# Mutating a nanobody against KaiB

An arginine projects from a β-strand of the betaproteobacterial circadian clock protein KaiB, putting a positive charge beside a largely hydrophobic surface. The starting nanobody is modelled across this site.

Target sequence: MGEHGKFKYRFLLYVTGRTPRSLRACANLRHICEQYLGGEGIAYELSLIDILEHPELAETAHILATPAMIRTAPPPVCRIIGDLSDAAKVLAALGILDSDLPSGPSHKENMP

Starting nanobody: EVQLVESGGGLVQAGGSLRLSCVASGITIAGGINAWYRQPPGNERDWVATIDPFGTLYADSVKGRFTVSRDNAKNTLYLQMNSLEPEDTATYYCWDFWYDIWGQGTLVTVSS

Predicted complex (target, then binder):
């Protein structure tokens, strides 16, 4: 299992306002994290960013489809767009599998 | 136009310190997801550190020696490097997740 008392996963959820779609994304992500990480003793951190509350993100709002979940830990950084309603799809895209990720793929950036 | 420009590299003795800067133009880095990578001579580019709106993350090889930070007023990302060793010799690059752009790099040479 993961290490106790240490964050293994860090997720940022970007939303635009408190719409039904934003609330669904938040609920879905909380459910996924509680069921598939917390229930397995894997440490994680989840933070919500409403871009309407962050004027510094005005430029980002033009290029970012929301809701968007960004996994910033472990590296590499990866992104999933949508309301996260399909838990299996989210877990697969993040490399979180039923086997407690002994061989979970990472979403690698194309680095030299 | 959008660009990142690193500076502050140079020759330093082992045990010394350097502060790298990455000035962003055409984008706002406040509230963003930014990282430092390094490419040792003849090797692949390695992740060094990430900063997001809620905190920082470091590669094990640099924890406790390097600090990533951001000055939103100057639109600048920093990497403070202390207790430098010859294995830290590399070209250091900054990276912006949202625009997926890299700077040109700044060379750090740590002599023994």
């Amino acid at each position: 299992m993961g290490e106790h008392g240490k964050f293994k996963y860090r997720f940022l959820l970007y939303v635009t306002g408190r719409t039904p779609r934003s609330l669904r994304a938040c609920a879905n992500l909380r459910h996924i994290c509680e069921q598939y990480l917390g229930g397995e003793g894997i440490a994680y951190e989840l933070s919500l960013i409403d871009i309407l509350e962050h004027p510094e993100l005005a430029e980002t709002a033009h290029i970012l489809a929301t809701p968007a979940m960004i996994r910033t830990a472990p590296p590499p950084v990866c992104r999933i767009i949508g309301d996260l309603s399909d838990a299996a799809k989210v877990l697969a895209a993040l490399g979180i599998l039923d086997s407690d990720l002994p061989s979970g793929p990472s979403h690698k950036e194309n680095m030299p | 136009e959008v660009q990142l420009v690193e500076s502050g590299g140079g020759l330093v003795q082992a045990g010394g310190s350097l502060r790298l800067s990455c000035v962003a133009s055409g984008i706002t880095i406040a509230g963003g997801i930014n990282a430092w990578y390094r490419q040792p001579p003849g090797n692949e580019r390695d992740w060094v550190a990430t900063i997001d709106p809620f905190g920082t993350l470091y590669a094990d090889s640099v924890k406790g020696r390097f600090t990533v930070s951001r000055d939103n007023a100057k639109n600048t990302l920093y990497l403070q490097m202390n207790s430098l060793e010859p294995e830290d010799t590399a070209t250091y690059y900054c990276w912006d997740f949202w625009y997926d752009i890299w700077g040109q790099g700044t060379l750090v040479t740590v002599s023994s």

The structures and binding effects here are computed, not measured, with each outcome reflecting how a structure predictor rates the interface. Numbering is sequential along each chain and follows no antibody scheme.

That arginine, Arg10, forms a salt bridge with Asp52 in the nanobody's CDR2, a loop that also covers target Leu12, Ile49 and Thr72. CDR1 reaches target Glu59 and Ile70, while the aromatic residues of CDR3 lie against a patch that includes target Leu64, Ile70 and Val77. Each trial is built on and compared with the best design so far, called the reference.

1. Mutating binder Asp52 to Asn and Tyr99 to Phe is predicted to diminish binding sharply. Asp52 pairs with target Arg10 and hydrogen-bonds to Thr72, while Tyr99 in CDR3 rests on target Ile63. The neutral amide gives up the salt bridge, a plausible cost, but the variant cannot be placed reliably and either mutation could be responsible.

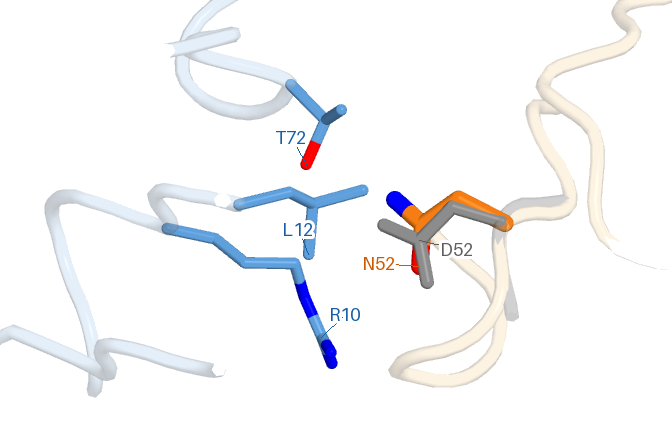
Asp52 to Asn overlaid on the reference pose, with the old side chain gray, the new one orange, and target Arg10, Leu12 and Thr72 blue. These views use one predicted model apiece and draw its polar contacts as dashes; some don't hold up in repeat predictions, and the text doesn't count them.

2. With Ile33 to Val in CDR1 and Phe54 to Ile in CDR2, the design ranks far lower. Ile33 normally covers target Leu12, Ile70 and Thr72, and Phe54 covers Leu12, Ser47 and Ile49. Shrinking both may leave Leu12 poorly buried, though there is no dependable pose to check.

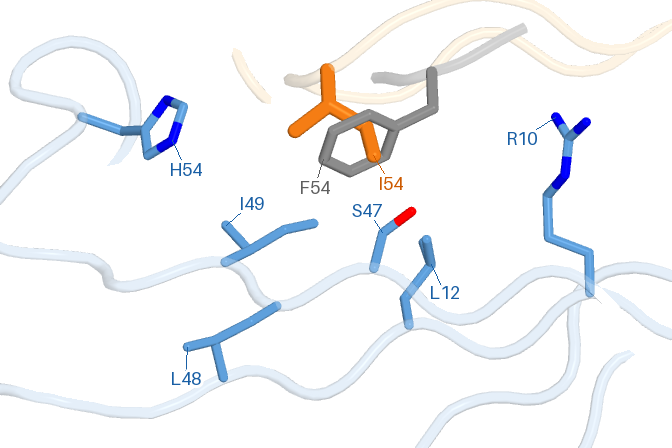
Phe54 to Ile near target Leu12, Ser47 and Ile49.

3. Asp52 to Asn with Phe54 to Tyr, both in CDR2, also ranks far lower. The pair removes the charge facing target Arg10 and adds a hydroxyl to the ring beside target Leu12 and Ile49. Either could be costly, and the new binding mode is uncertain.

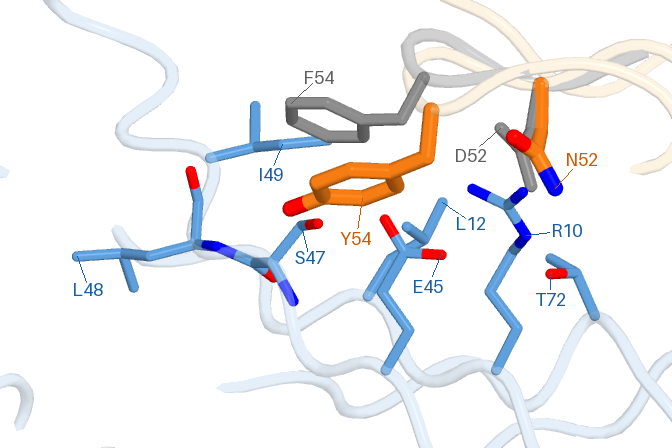
Phe54 to Tyr and Asp52 to Asn on the reference pose, beside target Arg10, Leu12 and Ile49.

4. Changing Asp52 to Arg and Leu57 to Ile in CDR2 greatly diminishes predicted binding. No convincing pose emerges. In the reference geometry, the new arginine would face target Arg10 and probably repel it, while β-branching at 57 could disturb the fit against target Thr72 and Ala73.

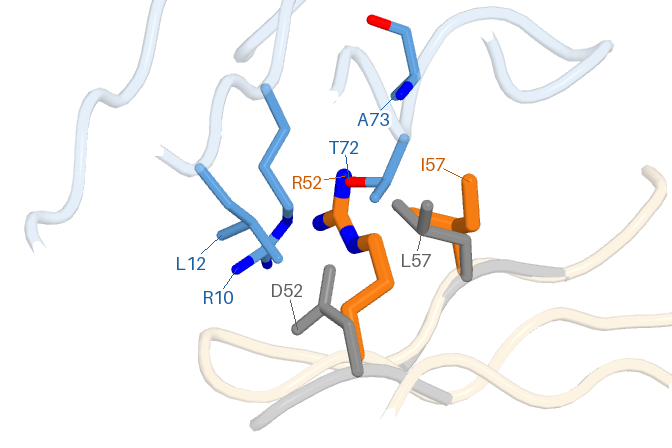
Asp52 to Arg and Leu57 to Ile on the reference pose, with target Arg10, Leu12, Thr72 and Ala73.

5. Thr28 to Asn in CDR1 with Phe97 to Ser in CDR3 ranks far lower, so the starting design remains the reference. Thr28 hydrogen-bonds to target Glu59, and Phe97 sits against target Ile70, Val77 and Arg79. Serine is unlikely to fill the ring's space, but the variant's placement is unreliable and the two effects cannot be separated.

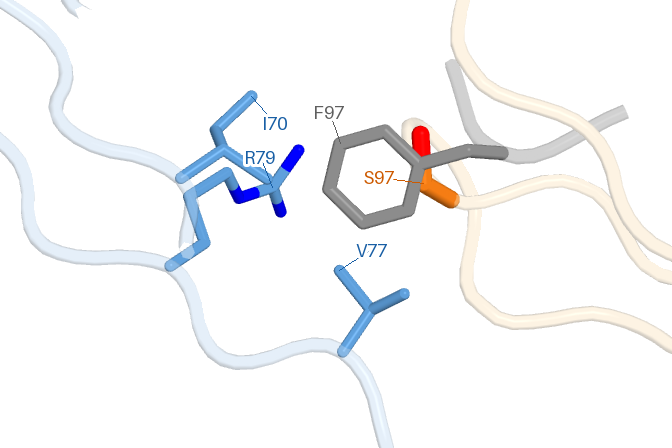
Phe97 to Ser facing target Ile70, Val77 and Arg79.

6. The single CDR2 mutation Gly55 to Phe is predicted to boost binding. Glycine only grazes target Arg10, whereas the ring lies against Phe7, Arg10 and Glu45. Nearby, binder Pro53 takes over from Phe54 on target Leu12. The gain probably comes from covering unused surface, since even charged side chains offer methylene groups for packing. This variant becomes the reference.

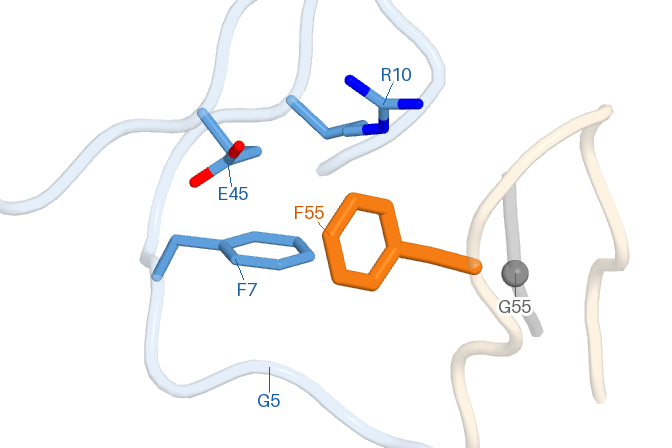
Gly55 to Phe among target Phe7, Arg10 and Glu45.

7. Combining Leu57 to Ser in CDR2 with Trp98 to Phe in CDR3 ranks higher, and both are kept. Phe98 retains target Tyr14, Thr60, Leu64 and Ile70 and adds Ala61 and Ile63, suggesting that the smaller ring settles better against the helix. Ser57 largely withdraws from target Phe7, Thr72 and Ala73, while binder Tyr58 picks up target His4. Neither mutation can take sole credit.

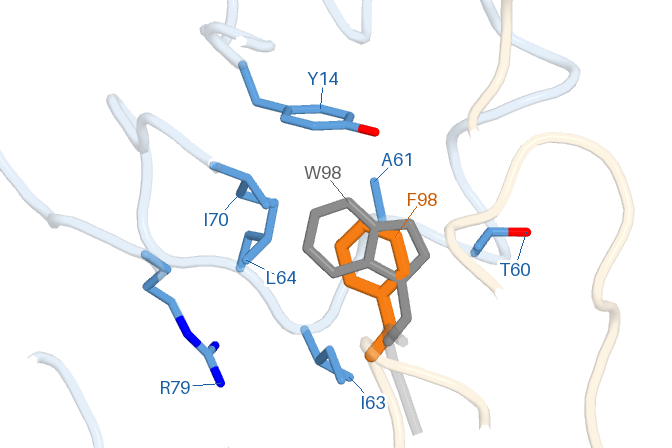
Trp98 to Phe against target Tyr14, Thr60, Ile63, Leu64 and Ile70.

8. Pro53 to Leu plus Phe55 to Tyr in CDR2 is predicted to diminish binding severely. In the reference, Pro53 touches target Leu12 and Ile49, and Phe55 lies against Arg10, Glu45 and the target's N-terminal segment. The nanobody now shifts, and neither new residue holds a lasting contact. Losing proline's constraint on the loop is one possible cause, the added hydroxyl another.

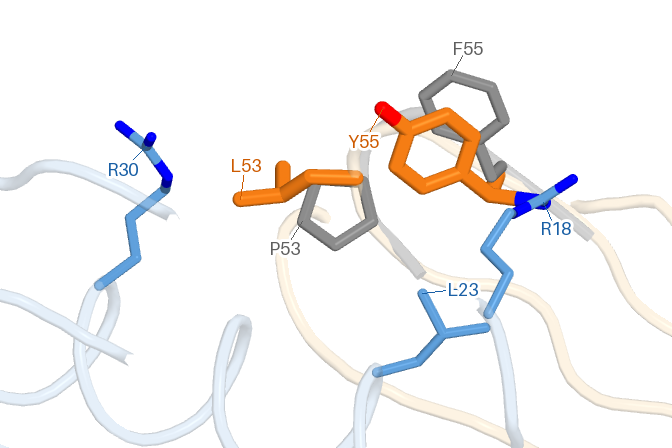
Pro53 to Leu and Phe55 to Tyr, with the old binder overlaid on the new pose near target Arg18, Leu23 and Arg30.

9. The CDR2 pair Thr50 to Lys and Asp52 to Asn ranks far lower. Thr50 only brushes target Thr72, so the mutations bring a long cation close to the interface while removing the partner of target Arg10. Unfavorable electrostatics is a reasonable guess, with no trustworthy pose to support it.

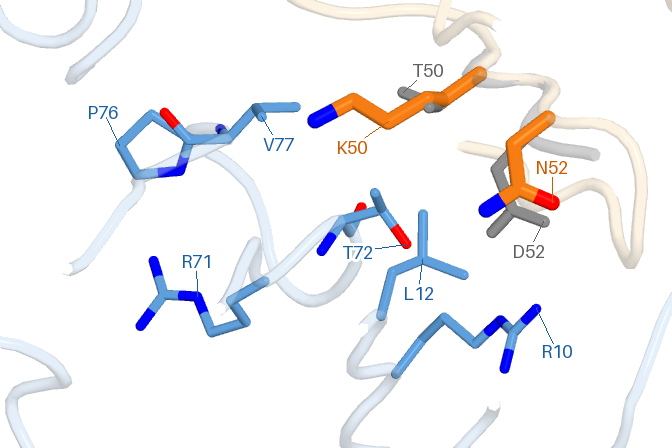
Thr50 to Lys and Asp52 to Asn on the reference pose, near target Arg10, Leu12 and Thr72.

10. Phe54 to Val in CDR2 and Tyr99 to Lys in CDR3 together boost predicted binding and enter the reference. The pose shifts, with Val54 meeting target Leu12 and Ser47 where Phe54 met Ser47 and Ile49. Lys99 gives up tyrosine's faint contact with target His62 and Ile63. Binder Asp52 loses its salt bridge but packs against target Thr72, and backbone hydrogen bonds now link binder Thr56 to target Arg10 and binder Thr28 to target Glu59. The benefit may lie in this overall reseating.

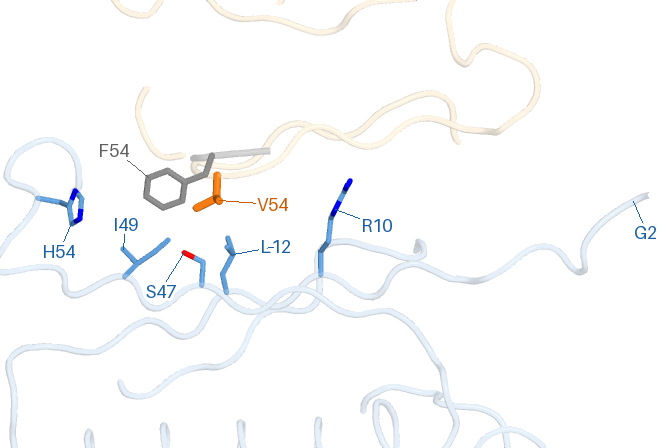
Phe54 to Val beside target Leu12, Ser47 and Ile49.

11. With Phe55 to Tyr in CDR2 and Phe97 to Ser in CDR3, the design ranks far lower. Tyr55 keeps target Arg10 but loses Leu12 and Glu45, while Ser97 loses target Ile70 and scarcely reaches Val77 and Arg79. New contacts with target Tyr14 apparently cannot make up for thinner packing in both loops.

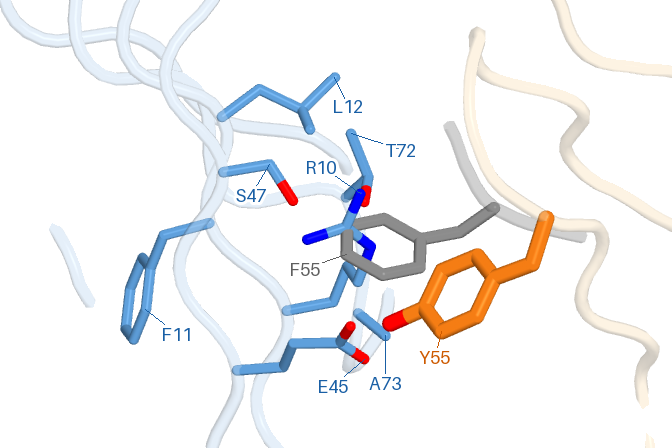
Phe55 to Tyr near target Arg10, Leu12 and Glu45.

12. Gly31 to Leu in CDR1 with Phe97 to Gly in CDR3 is expected to diminish binding greatly. Gly31 skims target Tyr14 and Leu57, where leucine may not fit, and glycine at 97 removes the ring covering target Ile70, Val77 and Arg79. The pose is uncertain, but the result echoes the earlier pairs that lack Phe97.

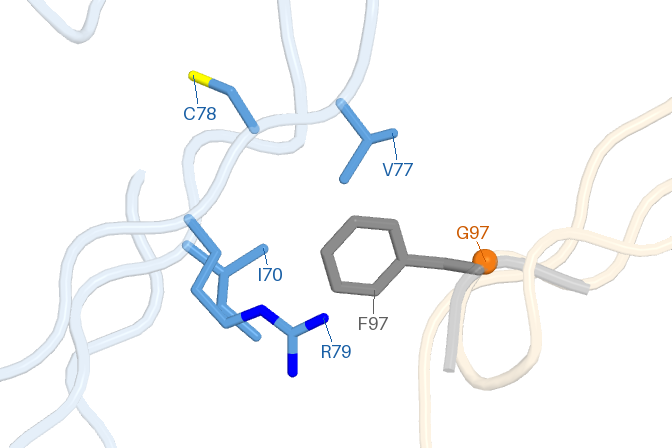
Phe97 to Gly on the reference pose, with target Ile70, Val77, Cys78 and Arg79.

13. Mutating Asn34 to Leu in CDR1 and Phe55 to Trp in CDR2 ranks higher, and both carry forward. The indole keeps target Arg10, Leu12 and Glu45 and extends to Phe11, Leu46 and Ser47. Broader coverage of these strands is the likely explanation. Position 34 has no persistent target contact before or after, though it could contribute indirectly.

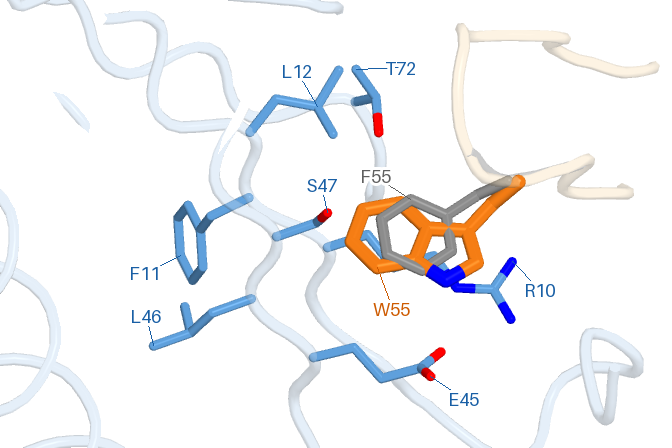
Phe55 to Trp, with the old binder overlaid on the new pose, across target Arg10, Phe11, Leu12, Glu45, Leu46 and Ser47.

14. Trp95 to Tyr with Phe98 to Trp, both in CDR3, ranks lower. Tyr95 lets go of target Val77, as does binder Ile33. Trp98 keeps target Thr60, Leu64 and Ile70 and adds Tyr14, Ile63 and Arg79, so more contacts need not mean a better design. Uncovering Val77 or crowding the helix could account for the loss.

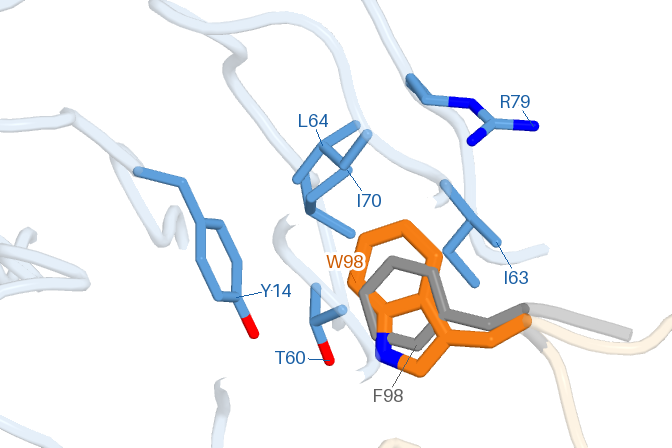
Phe98 to Trp among target Tyr14, Thr60, Leu64, Ile70 and Arg79.

15. Reverting Trp55 to Gly in CDR2 diminishes predicted binding. The indole's spread across the strands shrinks to a glancing contact with target Arg10, and binder Ser57 loses its hydrogen bond to that arginine. Binder Asp52 regains its salt bridge, but this appears to be worth less than what the ring provides.

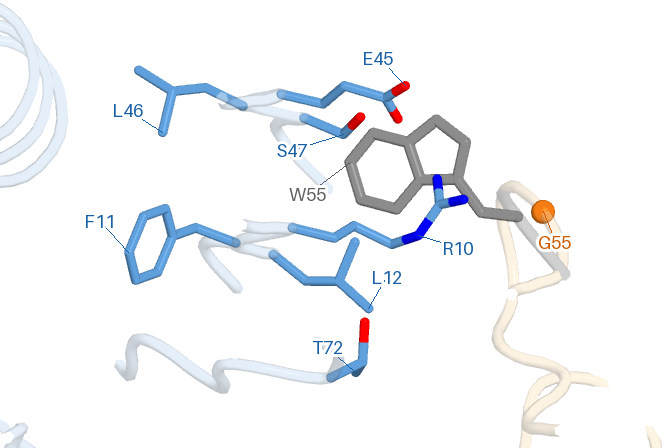
Trp55 to Gly over target Arg10, Leu12, Glu45 and Ser47.

16. Asp52 to Tyr alone, in CDR2, ranks far lower. In this reference Asp52 has no salt bridge, but it nestles against target Leu12 and Thr72 and hydrogen-bonds to the latter. The variant has no reliable pose. A bulky ring probably cannot reproduce that fit, which suggests that size and hydrogen bonding matter here beyond any charge pairing.

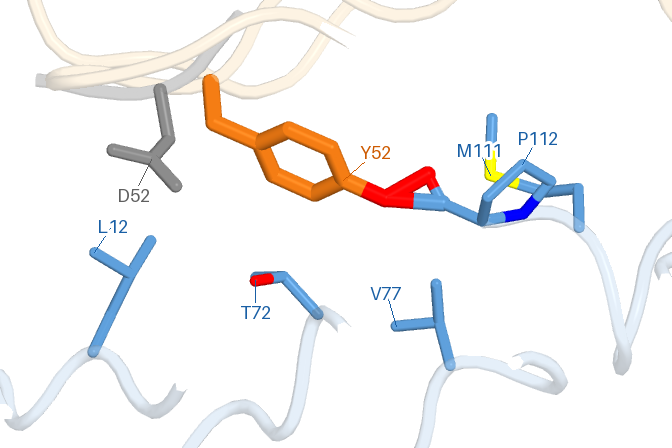
Asp52 to Tyr near target Leu12, Thr72 and Val77.

The best design comes from trial 13 and ranks far higher than the start, with a confidently modelled interface. It carries Asn34 to Leu, Phe54 to Val, Gly55 to Trp, Leu57 to Ser, Trp98 to Phe and Tyr99 to Lys.

Final nanobody: EVQLVESGGGLVQAGGSLRLSCVASGITIAGGILAWYRQPPGNERDWVATIDPVWTSYADSVKGRFTVSRDNAKNTLYLQMNSLEPEDTATYYCWDFFKDIWGQGTLVTVSS

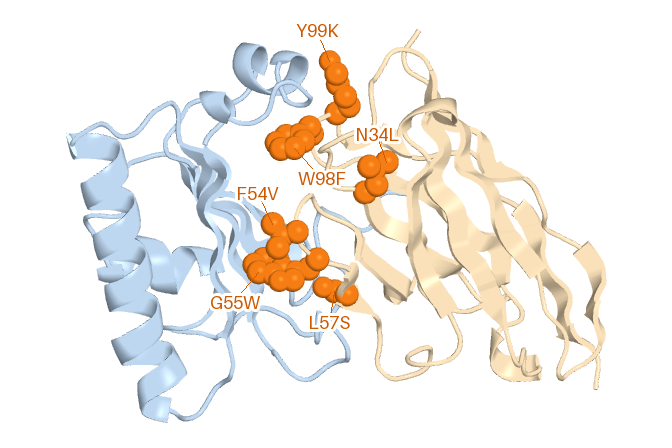
The final complex, with KaiB pale blue, the nanobody pale orange and the side chains that differ from the start as orange spheres.

Against this face of KaiB, the predictions favor aromatic packing around a compact polar contact. In CDR2 they call for Trp or Phe at 55, lying across target Arg10 and Glu45, and Asp at 52, hydrogen-bonded to target Thr72. Single mutations support both positions. In CDR3 they favor Trp95 on target Val77, Phe97 on Ile70, Val77 and Arg79, and Phe98 on Thr60, Leu64 and Ile70. Binder Ile33, Pro53 and Val54 add smaller hydrophobic contacts along the strands. These latter preferences rest on paired mutations and are less certain.

The predictions argue most directly against a bulky ring at binder position 52 or a missing side chain at 55. Asn or Arg at 52, Tyr at 55, and Ser or Gly at 97 also look best avoided, since every design carrying one ranks far lower, although none is tested alone.